The target was a TfoX N-terminal domain-containing protein from Euzebya, possibly a single domain of it.

Target sequence: MGEKGARLTADATARAEQLVEEWQPLGPVTSKKMFGGHGIFHDGSMFGMVDSKADVFLKARGEDSRVFEDAGSTKHGRMPYWSVPPTVADDEALLREWAQHAIDGIDR

Starting nanobody, numbered sequentially along the chain: QVQLQESGGGLVQAGGSLRLSCAASGSIAGIDMVGWYRQAPGKQREFVAISFDGRTDYAGSVKGRFTISRDNAKNTVYLQMNSLEPEDTAVYYCNVETEEREYWGQGTQVTVSA

Backbone model:
């Protein structure tokens, strides 16, 4: 992996570590490397992803996805993971609210 | 509704191999995200292997030793586990993610003795 590729991977790792730290008030949040980025888990259940470009995706299905659709998020293929627009991704408090929304959907 | 049932676990000596199967009660052909997780005593459930959007990836501790695959005609997901180590001892769960809901199997015990 070249210097550019190594730096992108480091940026994704830094973002995932930041989110895990910031999201501790939401419960036991952890991350694991996958696909050049990270899967984000709450109590062992995946609810988010940070891709290799450090972009954040959050899980939502059915009625829970309306928040994402209204904000202009796009779904990752046929998976229930939605992009987080920059206005949300750059706002720690708002992003935490969206993360809590995704976590609440796990048990639904 | 999809029901998942794991099989193929058991007791094996270190260095051995096992193939886990996860039989689905319905079609999995259109599902892009399937995976295997494991839970050892006293630990949280952890990611082992994932097949997502045509790509596969693995936890670092199993990469090169474990292989996830699937047979859509049999509605079955597999985990081939080679070069097993005592640290691989756990209950293994398969997971299927659809647009509508997430499905988990009941688990199969894998025990690797020294």
């Amino acid at each position: 992996m070249g210097e550019k590729g190594a730096r992108l991977t480091a940026d994704a790792t830094a973002r995932a570590e930041q989110l895990v730290e910031e999201w501790q008030p939401l419960g036991p949040v952890t991350s694991k490397k996958m696909f050049g980025g990270h899967g984000i888990f709450h109590d062992g259940s995946m609810f988010g992803m940070v891709d290799s470009k450090a972009d954040v995706f959050l899980k939502a299905r059915g009625e829970d996805s309306r928040v994402f659709e209204d904000a202009g998020s796009t779904k990752h293929g046929r998976m229930p993971y939605w992009s987080v627009p920059p206005t949300v991704a750059d706002d720690e408090a708002l992003l935490r609210e969206w993360a809590q929304h995704a976590i609440d959907g796990i048990d639904r | 509704q999809v029901q998942l049932q794991e099989s193929g676990g058991g007791l094996v000596q270190a260095g051995g191999s096992l193939r886990l199967s996860c039989a689905a009660s319905g079609s999995i052909a259109g599902i892009d995200m399937v995976g295997w997780y494991r839970q050892a005593p006293g630990k949280q459930r952890e990611f082992v292997a994932i097949s997502f959007d045509g790509r596969t990836d693995y936890a670092g501790s199993v990469k090169g030793r474990f292989t996830i695959s699937r047979d859509n005609a049999k509605n079955t997901v597999y985990l081939q586990m080679n070069s097993l180590e005592p640290e691989d001892t756990a209950v293994y769960y398969c997971n299927v993610e659809t647009e509508e809901r997430e499905y988990w199997g009941q688990g199969t015990q894998v025990t690797v003795s020294a």

All structures here were modeled, and every effect on binding is a prediction drawn from them, not a measurement.

With the replacements G30Y and E99D made in the starting nanobody, predicted binding was poorer. In CDR1, Gly30 had formed a backbone hydrogen bond to the target's Arg78, which tyrosine only grazed. In CDR3, Asp99 kept the salt bridge to target Lys75 but lost the glutamate's contact with Arg78 and its backbone hydrogen bond to Arg61, perhaps because aspartate is one carbon shorter. The starting design remained the template for further replacements.

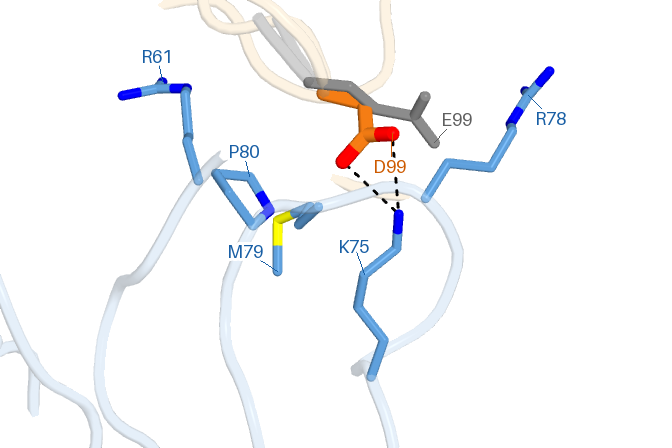
E99D near target Arg61, Lys75 and Arg78, with the old side chain gray, the new one orange and target residues blue. In every panel, a dashed line is a polar contact in that particular model; the text follows the consensus of the predictions, so the two can differ.

On the prediction for the next candidate, F52P and T56V would make binding weaker. The model could not place this binder reliably. In CDR2, Phe52 had rested against the target's Phe35, His76 and Met79, while Thr56 only brushed Phe35. Proline has little reach and constrains the backbone, making it the likelier cause.

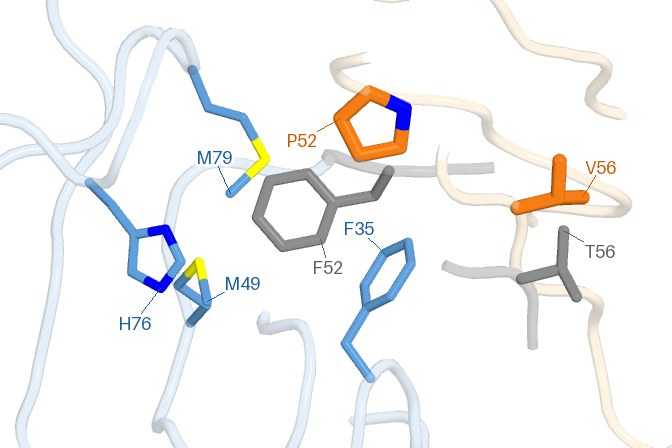
F52P and T56V near target Phe35, His76 and Met79.

Adding R55F and E97Y to the template was expected to make binding much weaker. No dependable binding position emerged. Arg55 in CDR2 had lain against target Phe35, and Glu97 in CDR3 had formed salt bridges with target Lys59 and Arg61 while touching Pro80. A neutral tyrosine could not have supplied that charge pairing, although either replacement may have contributed.

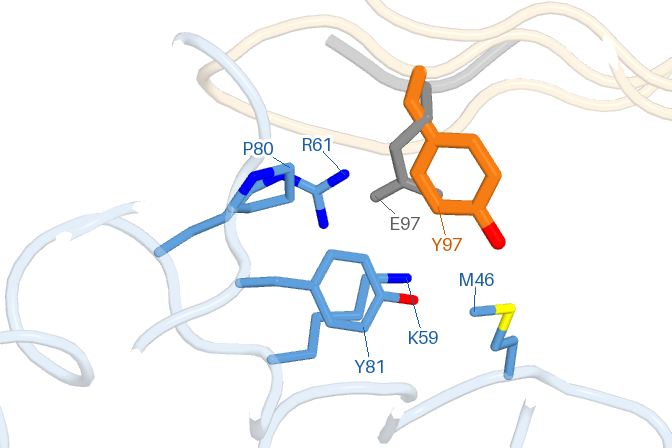
E97Y laid onto the template's pose, near target Lys59, Arg61 and Pro80.

The candidate bearing D57M and E100D was predicted to stick to the target far worse than the template. Its placement was uncertain. Asp57 in CDR2 had nestled against the target's Met34 and Phe35 and hydrogen-bonded to the Phe35 backbone, a role poorly suited to nonpolar methionine. Glu100 in CDR3 had made only glancing contact with target Arg61, so it seemed to have less to lose.

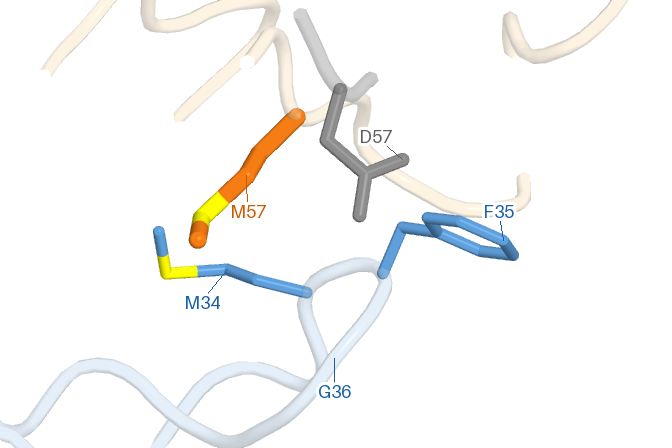
D57M near target Met34, Phe35 and Gly36.

Against the target, the form with F52V, E97F and E100Y performed far worse than the template in the prediction. The model found no convincing arrangement. Valine offered less surface than Phe52 for the target's Phe35 and Met79, and phenylalanine at 97 removed the charge that had paired with target Lys59 and Arg61. These effects could not be separated from that of Tyr100.

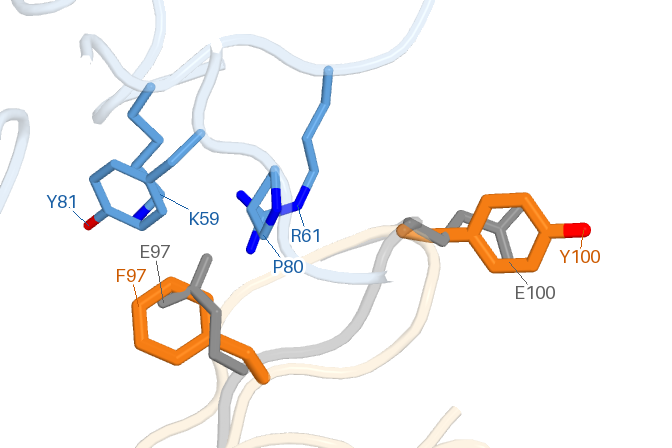
E97F and E100Y laid onto the template's pose, near target Lys59, Arg61 and Pro80.

When D57Y and R101Q were made, computed binding was much poorer. The complex was too uncertain to inspect. Arg101 in CDR3 had scarcely reached target Arg61, whereas Asp57 had sat directly against the target's Met34–Phe35 loop. A bulky ring probably fitted badly where a small carboxylate had met the backbone.

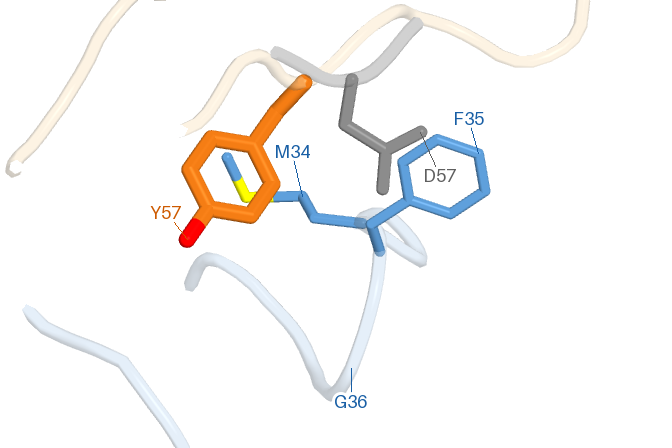
D57Y near target Met34, Phe35 and Gly36.

By prediction, F52M and E100Y would leave binding about the same. Met52 kept contact with the target's Phe35 and Met79 and exchanged His76 for Met49, suggesting that a flexible hydrophobic chain could stand in for the ring. Tyr100, like the glutamate, only skimmed target Arg61. Nearby, the binder's Glu99 settled against Lys75 but lost its Arg78 contact and its backbone bond to Arg61. The template was unchanged.

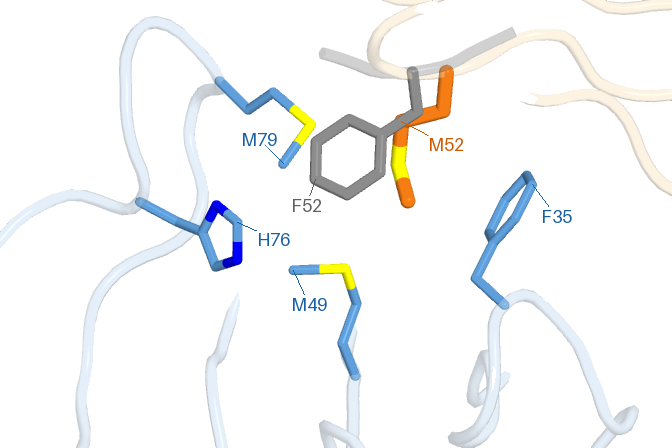
F52M near target Phe35, Met49, His76 and Met79.

Introducing G30L, F52A and E102I was expected to weaken binding. The binder had no well-defined position. Three interactions were at stake: Gly30's backbone bond to target Arg78, Phe52's hydrophobic contacts, and the salt bridge from Glu102 in CDR3 to target Lys59. Alanine was probably too small to fill the space at 52, but no single replacement could be blamed.

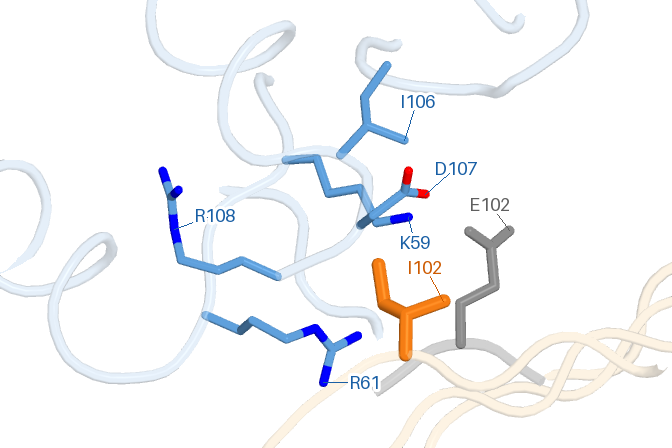
E102I near target Lys59, Arg61 and Asp107.

The binder carrying E97F and E100Y was modeled as sticking far worse than the template. It could not be positioned with confidence, even with Phe52 intact. Because Tyr100 had been tolerated alongside Met52, the comparison pointed to E97F, and probably to the loss of a negative charge between the target's Lys59 and Arg61.

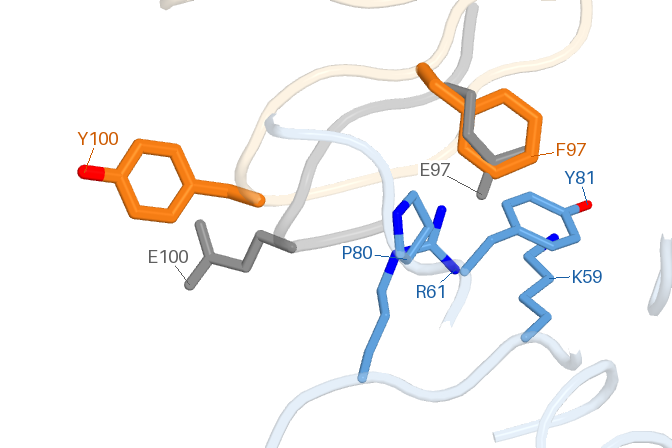
E97F and E100Y laid onto the template's pose, beside target Lys59, Arg61 and Tyr81.

The form combining I31S, F52M and R101W performed better than the template in the prediction. Trp101 made a backbone hydrogen bond to target Arg61, where arginine had hardly made contact, possibly by changing how CDR3 lay. Met52 rested against the target's Phe35 and Met79, and Ser31 in CDR1 lightly touched Met79, whereas isoleucine had lacked a steady partner. The binder's Glu97 gained contacts with Met79 and Tyr81, including a hydrogen bond to the latter, while its Asp32 lost a salt bridge to Arg78. Credit could not be divided, and all three replacements entered the new template.

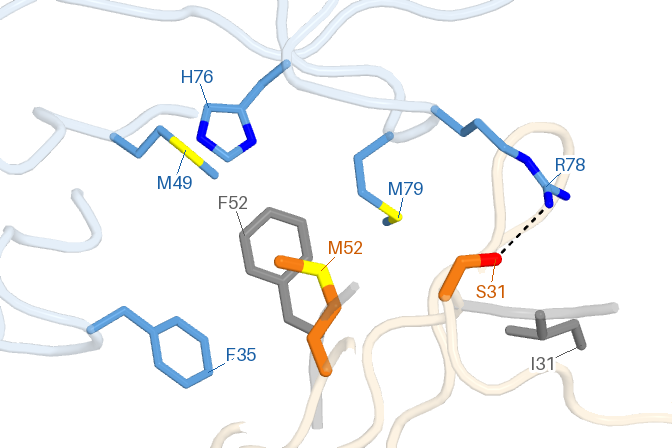
F52M and I31S near target Phe35, Arg78 and Met79.

If S31F, E97N and E100D were made in this template, binding was likely to be far poorer, according to the model. No reliable complex resulted. Ser31 and Glu100 had been marginal contacts, but Glu97 had engaged the target's Lys59, Arg61, Met79 and Tyr81. Asparagine is polar yet shorter and uncharged, so the result suggested that polarity alone was insufficient at 97.

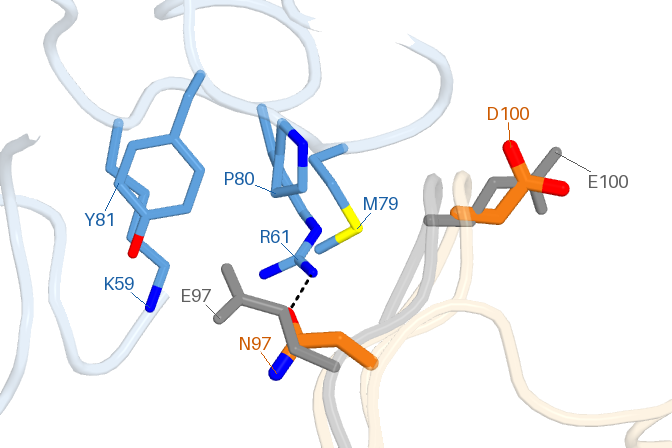
E97N and E100D near target Lys59, Arg61 and Tyr81.

On the next prediction, D57L, E99R and E100N would make binding much weaker. The binder's orientation was unresolved. Leucine's side chain could not hydrogen-bond to the target's Phe35 backbone as aspartate's could. Arginine at 99 put a positive charge where glutamate had paired with target Lys75 and Arg78, plausibly turning attraction into repulsion. Either could have mattered more than the peripheral change at 100.

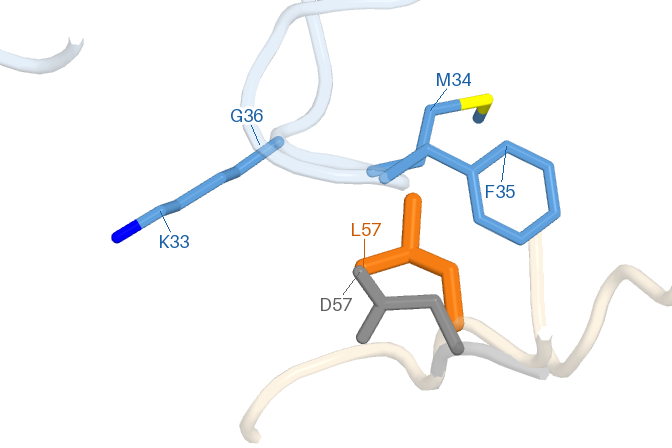
D57L laid onto the template's pose, near target Met34 and Phe35.

Adding T56S and E102G was predicted to make binding tighter. Ser56 brushed target Phe35 just as threonine had. Gly102 gave up the salt bridge to target Lys59 and only grazed Arg61 and Asp107, while the binder's Glu97 lost its Met79 and Tyr81 contacts. These losses did not explain the gain, though glycine may have let CDR3 relax. Both replacements were carried into the template.

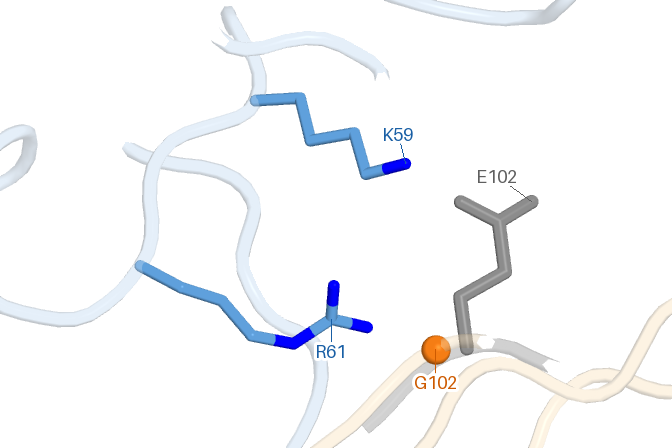
E102G near target Lys59 and Arg61.

The candidate bearing S51M and A59I was computed to stick better than the template. Neither CDR2 position did much directly: Met51 lost serine's faint contact with target Phe35, and Ile59 just reached target Lys32, whereas alanine had no steady contact. Elsewhere, the binder's Gly30 regained its backbone bond to Arg78, Met33 met Tyr81 and Met52 met Met49. The larger side chains may have adjusted how the binder was seated. This candidate became the template.

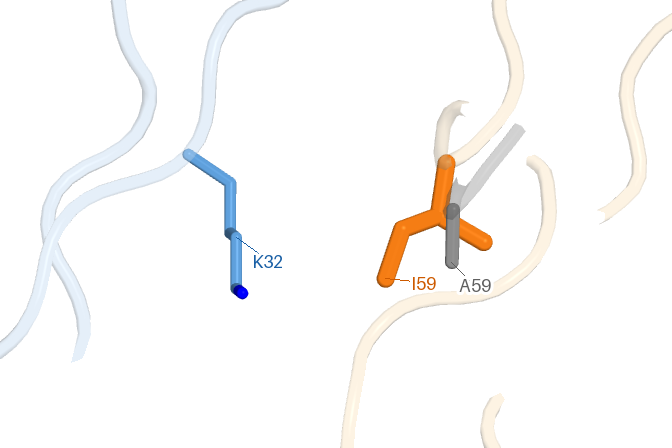
A59I near target Lys32.

In the model, the form with I50S, R55F and S56E performed far worse than the template. It found no trustworthy placement. All three CDR2 positions had faced target Phe35, with Ile50 also covering Met34. Serine would have removed much of that hydrophobic cover. R55F had now appeared in two much weaker candidates, although never alone.

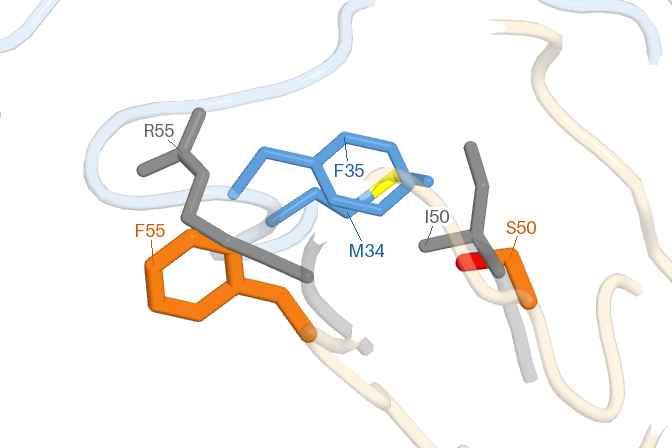
I50S and R55F near target Met34 and Phe35.

With D32Q, M52I and I59Q made, predicted binding was poorer. Gln32 leaned more fully on target Arg78 than aspartate had, but the binder's Gly30 lost its backbone bond to that residue. Ile52 retained the target's Phe35 and Met79 but missed Met49, perhaps because a branched chain has less reach than methionine. Gln59 lost the light touch on target Lys32.

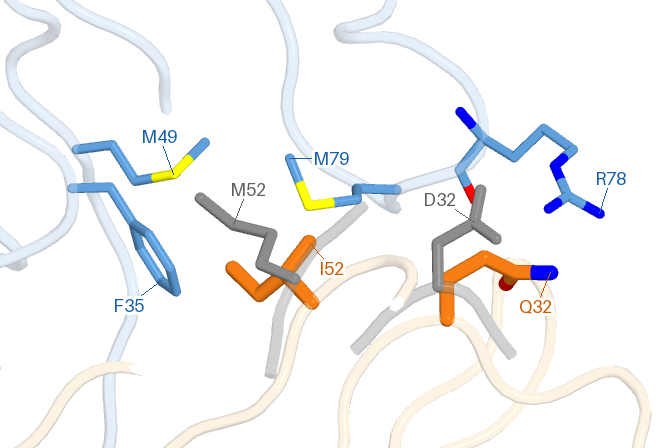
M52I and D32Q near target Phe35, Met49, Arg78 and Met79.

On their prediction, I50V and D57N would make binding much weaker. Val50, one carbon smaller, kept target Phe35 but lost Met34. Asn57 preserved aspartate's contacts, including the hydrogen bond to the Phe35 backbone. The binder's Gly30, Met33 and Met52 lost their links to Arg78, Tyr81 and Met49, respectively. Such conservative replacements suggested that exact fit at 50, charge at 57, or both mattered, since a hydrogen bond alone had not sufficed.

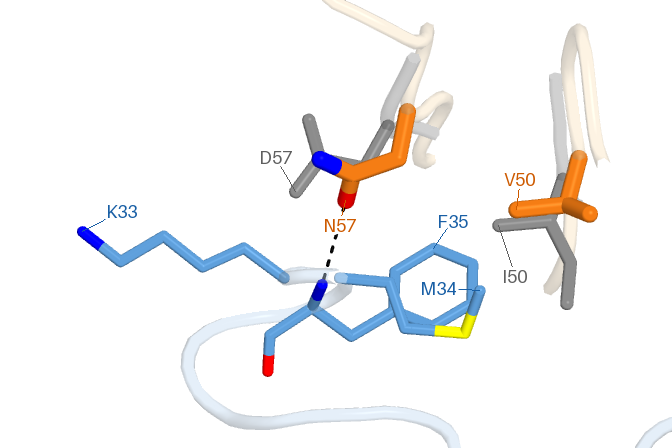
D57N and I50V near target Lys33, Met34 and Phe35.

Adding M51S, S56T and G102E, all returns to starting residues, was expected to make binding weaker. Positions 51 and 56 still had little or no target contact. Glu102 restored the salt bridge to target Lys59, and Glu97 recovered Met79 and Tyr81. However, the binder lost Gly30's bond to Arg78, Ile50's contact with Met34 and Met52's with Met49. A closer fit around CDR3 apparently came at the expense of CDR1 and CDR2.

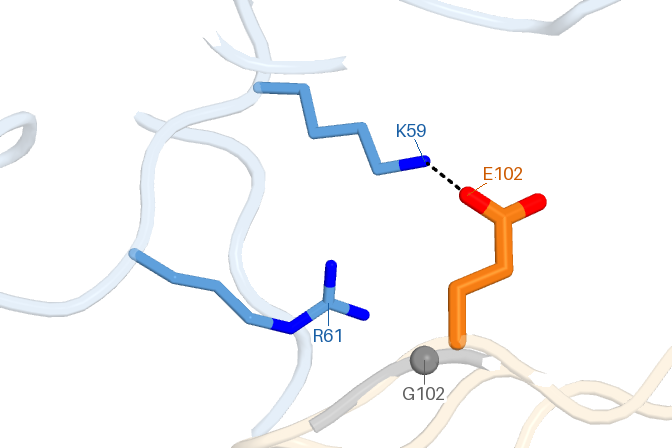
G102E near target Lys59 and Arg61.

The best design was therefore the template carrying I31S, S51M, F52M, T56S, A59I, R101W and E102G. Its predicted binding was far better than that of the starting nanobody, and its modeled interface was moderately confident.

Final sequence: QVQLQESGGGLVQAGGSLRLSCAASGSIAGSDMVGWYRQAPGKQREFVAIMMDGRSDYIGSVKGRFTISRDNAKNTVYLQMNSLEPEDTAVYYCNVETEEWGYWGQGTQVTVSA

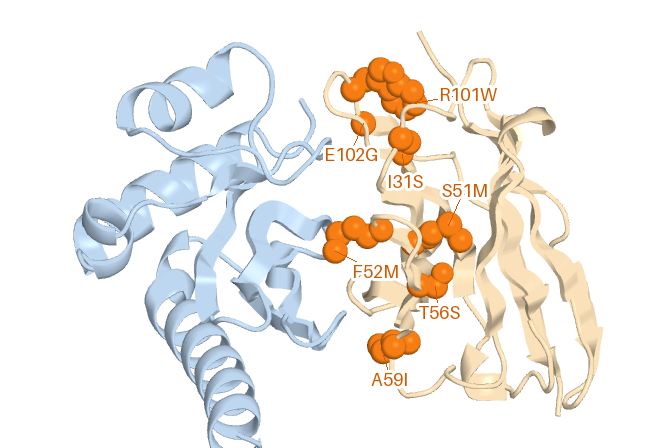
The final complex, with the target pale blue, the binder pale orange and side chains that differ from the start shown as orange spheres.

The predictions favored a binder that served two kinds of target surface. The hydrophobic surface around Met34, Phe35, Met49 and Met79 was best met by isoleucine at binder position 50 and methionine or phenylalanine at 52, with Arg55 against Phe35 and Asp57 bonded to its backbone. The binder's Met33 covered Met79 and Tyr81. Its untested framework residues Tyr37 and Phe47 met target Phe41, and Arg45 hydrogen-bonded to target Ser45.

The basic surface of Lys59, Arg61, Lys75 and Arg78 favored glutamates at binder positions 97 and 99, supported by backbone hydrogen bonds from Thr98, Glu99 and Trp101 to Arg61 and from Gly30 to Arg78. Not every salt bridge was worth keeping, since the best design had glycine at 102. Although replacements always came in groups, the predictions argued against removing the charge at 57 or 97, shortening or reversing it at 99, shrinking the hydrophobic side chains at 50 and 52, and placing bulk at 30.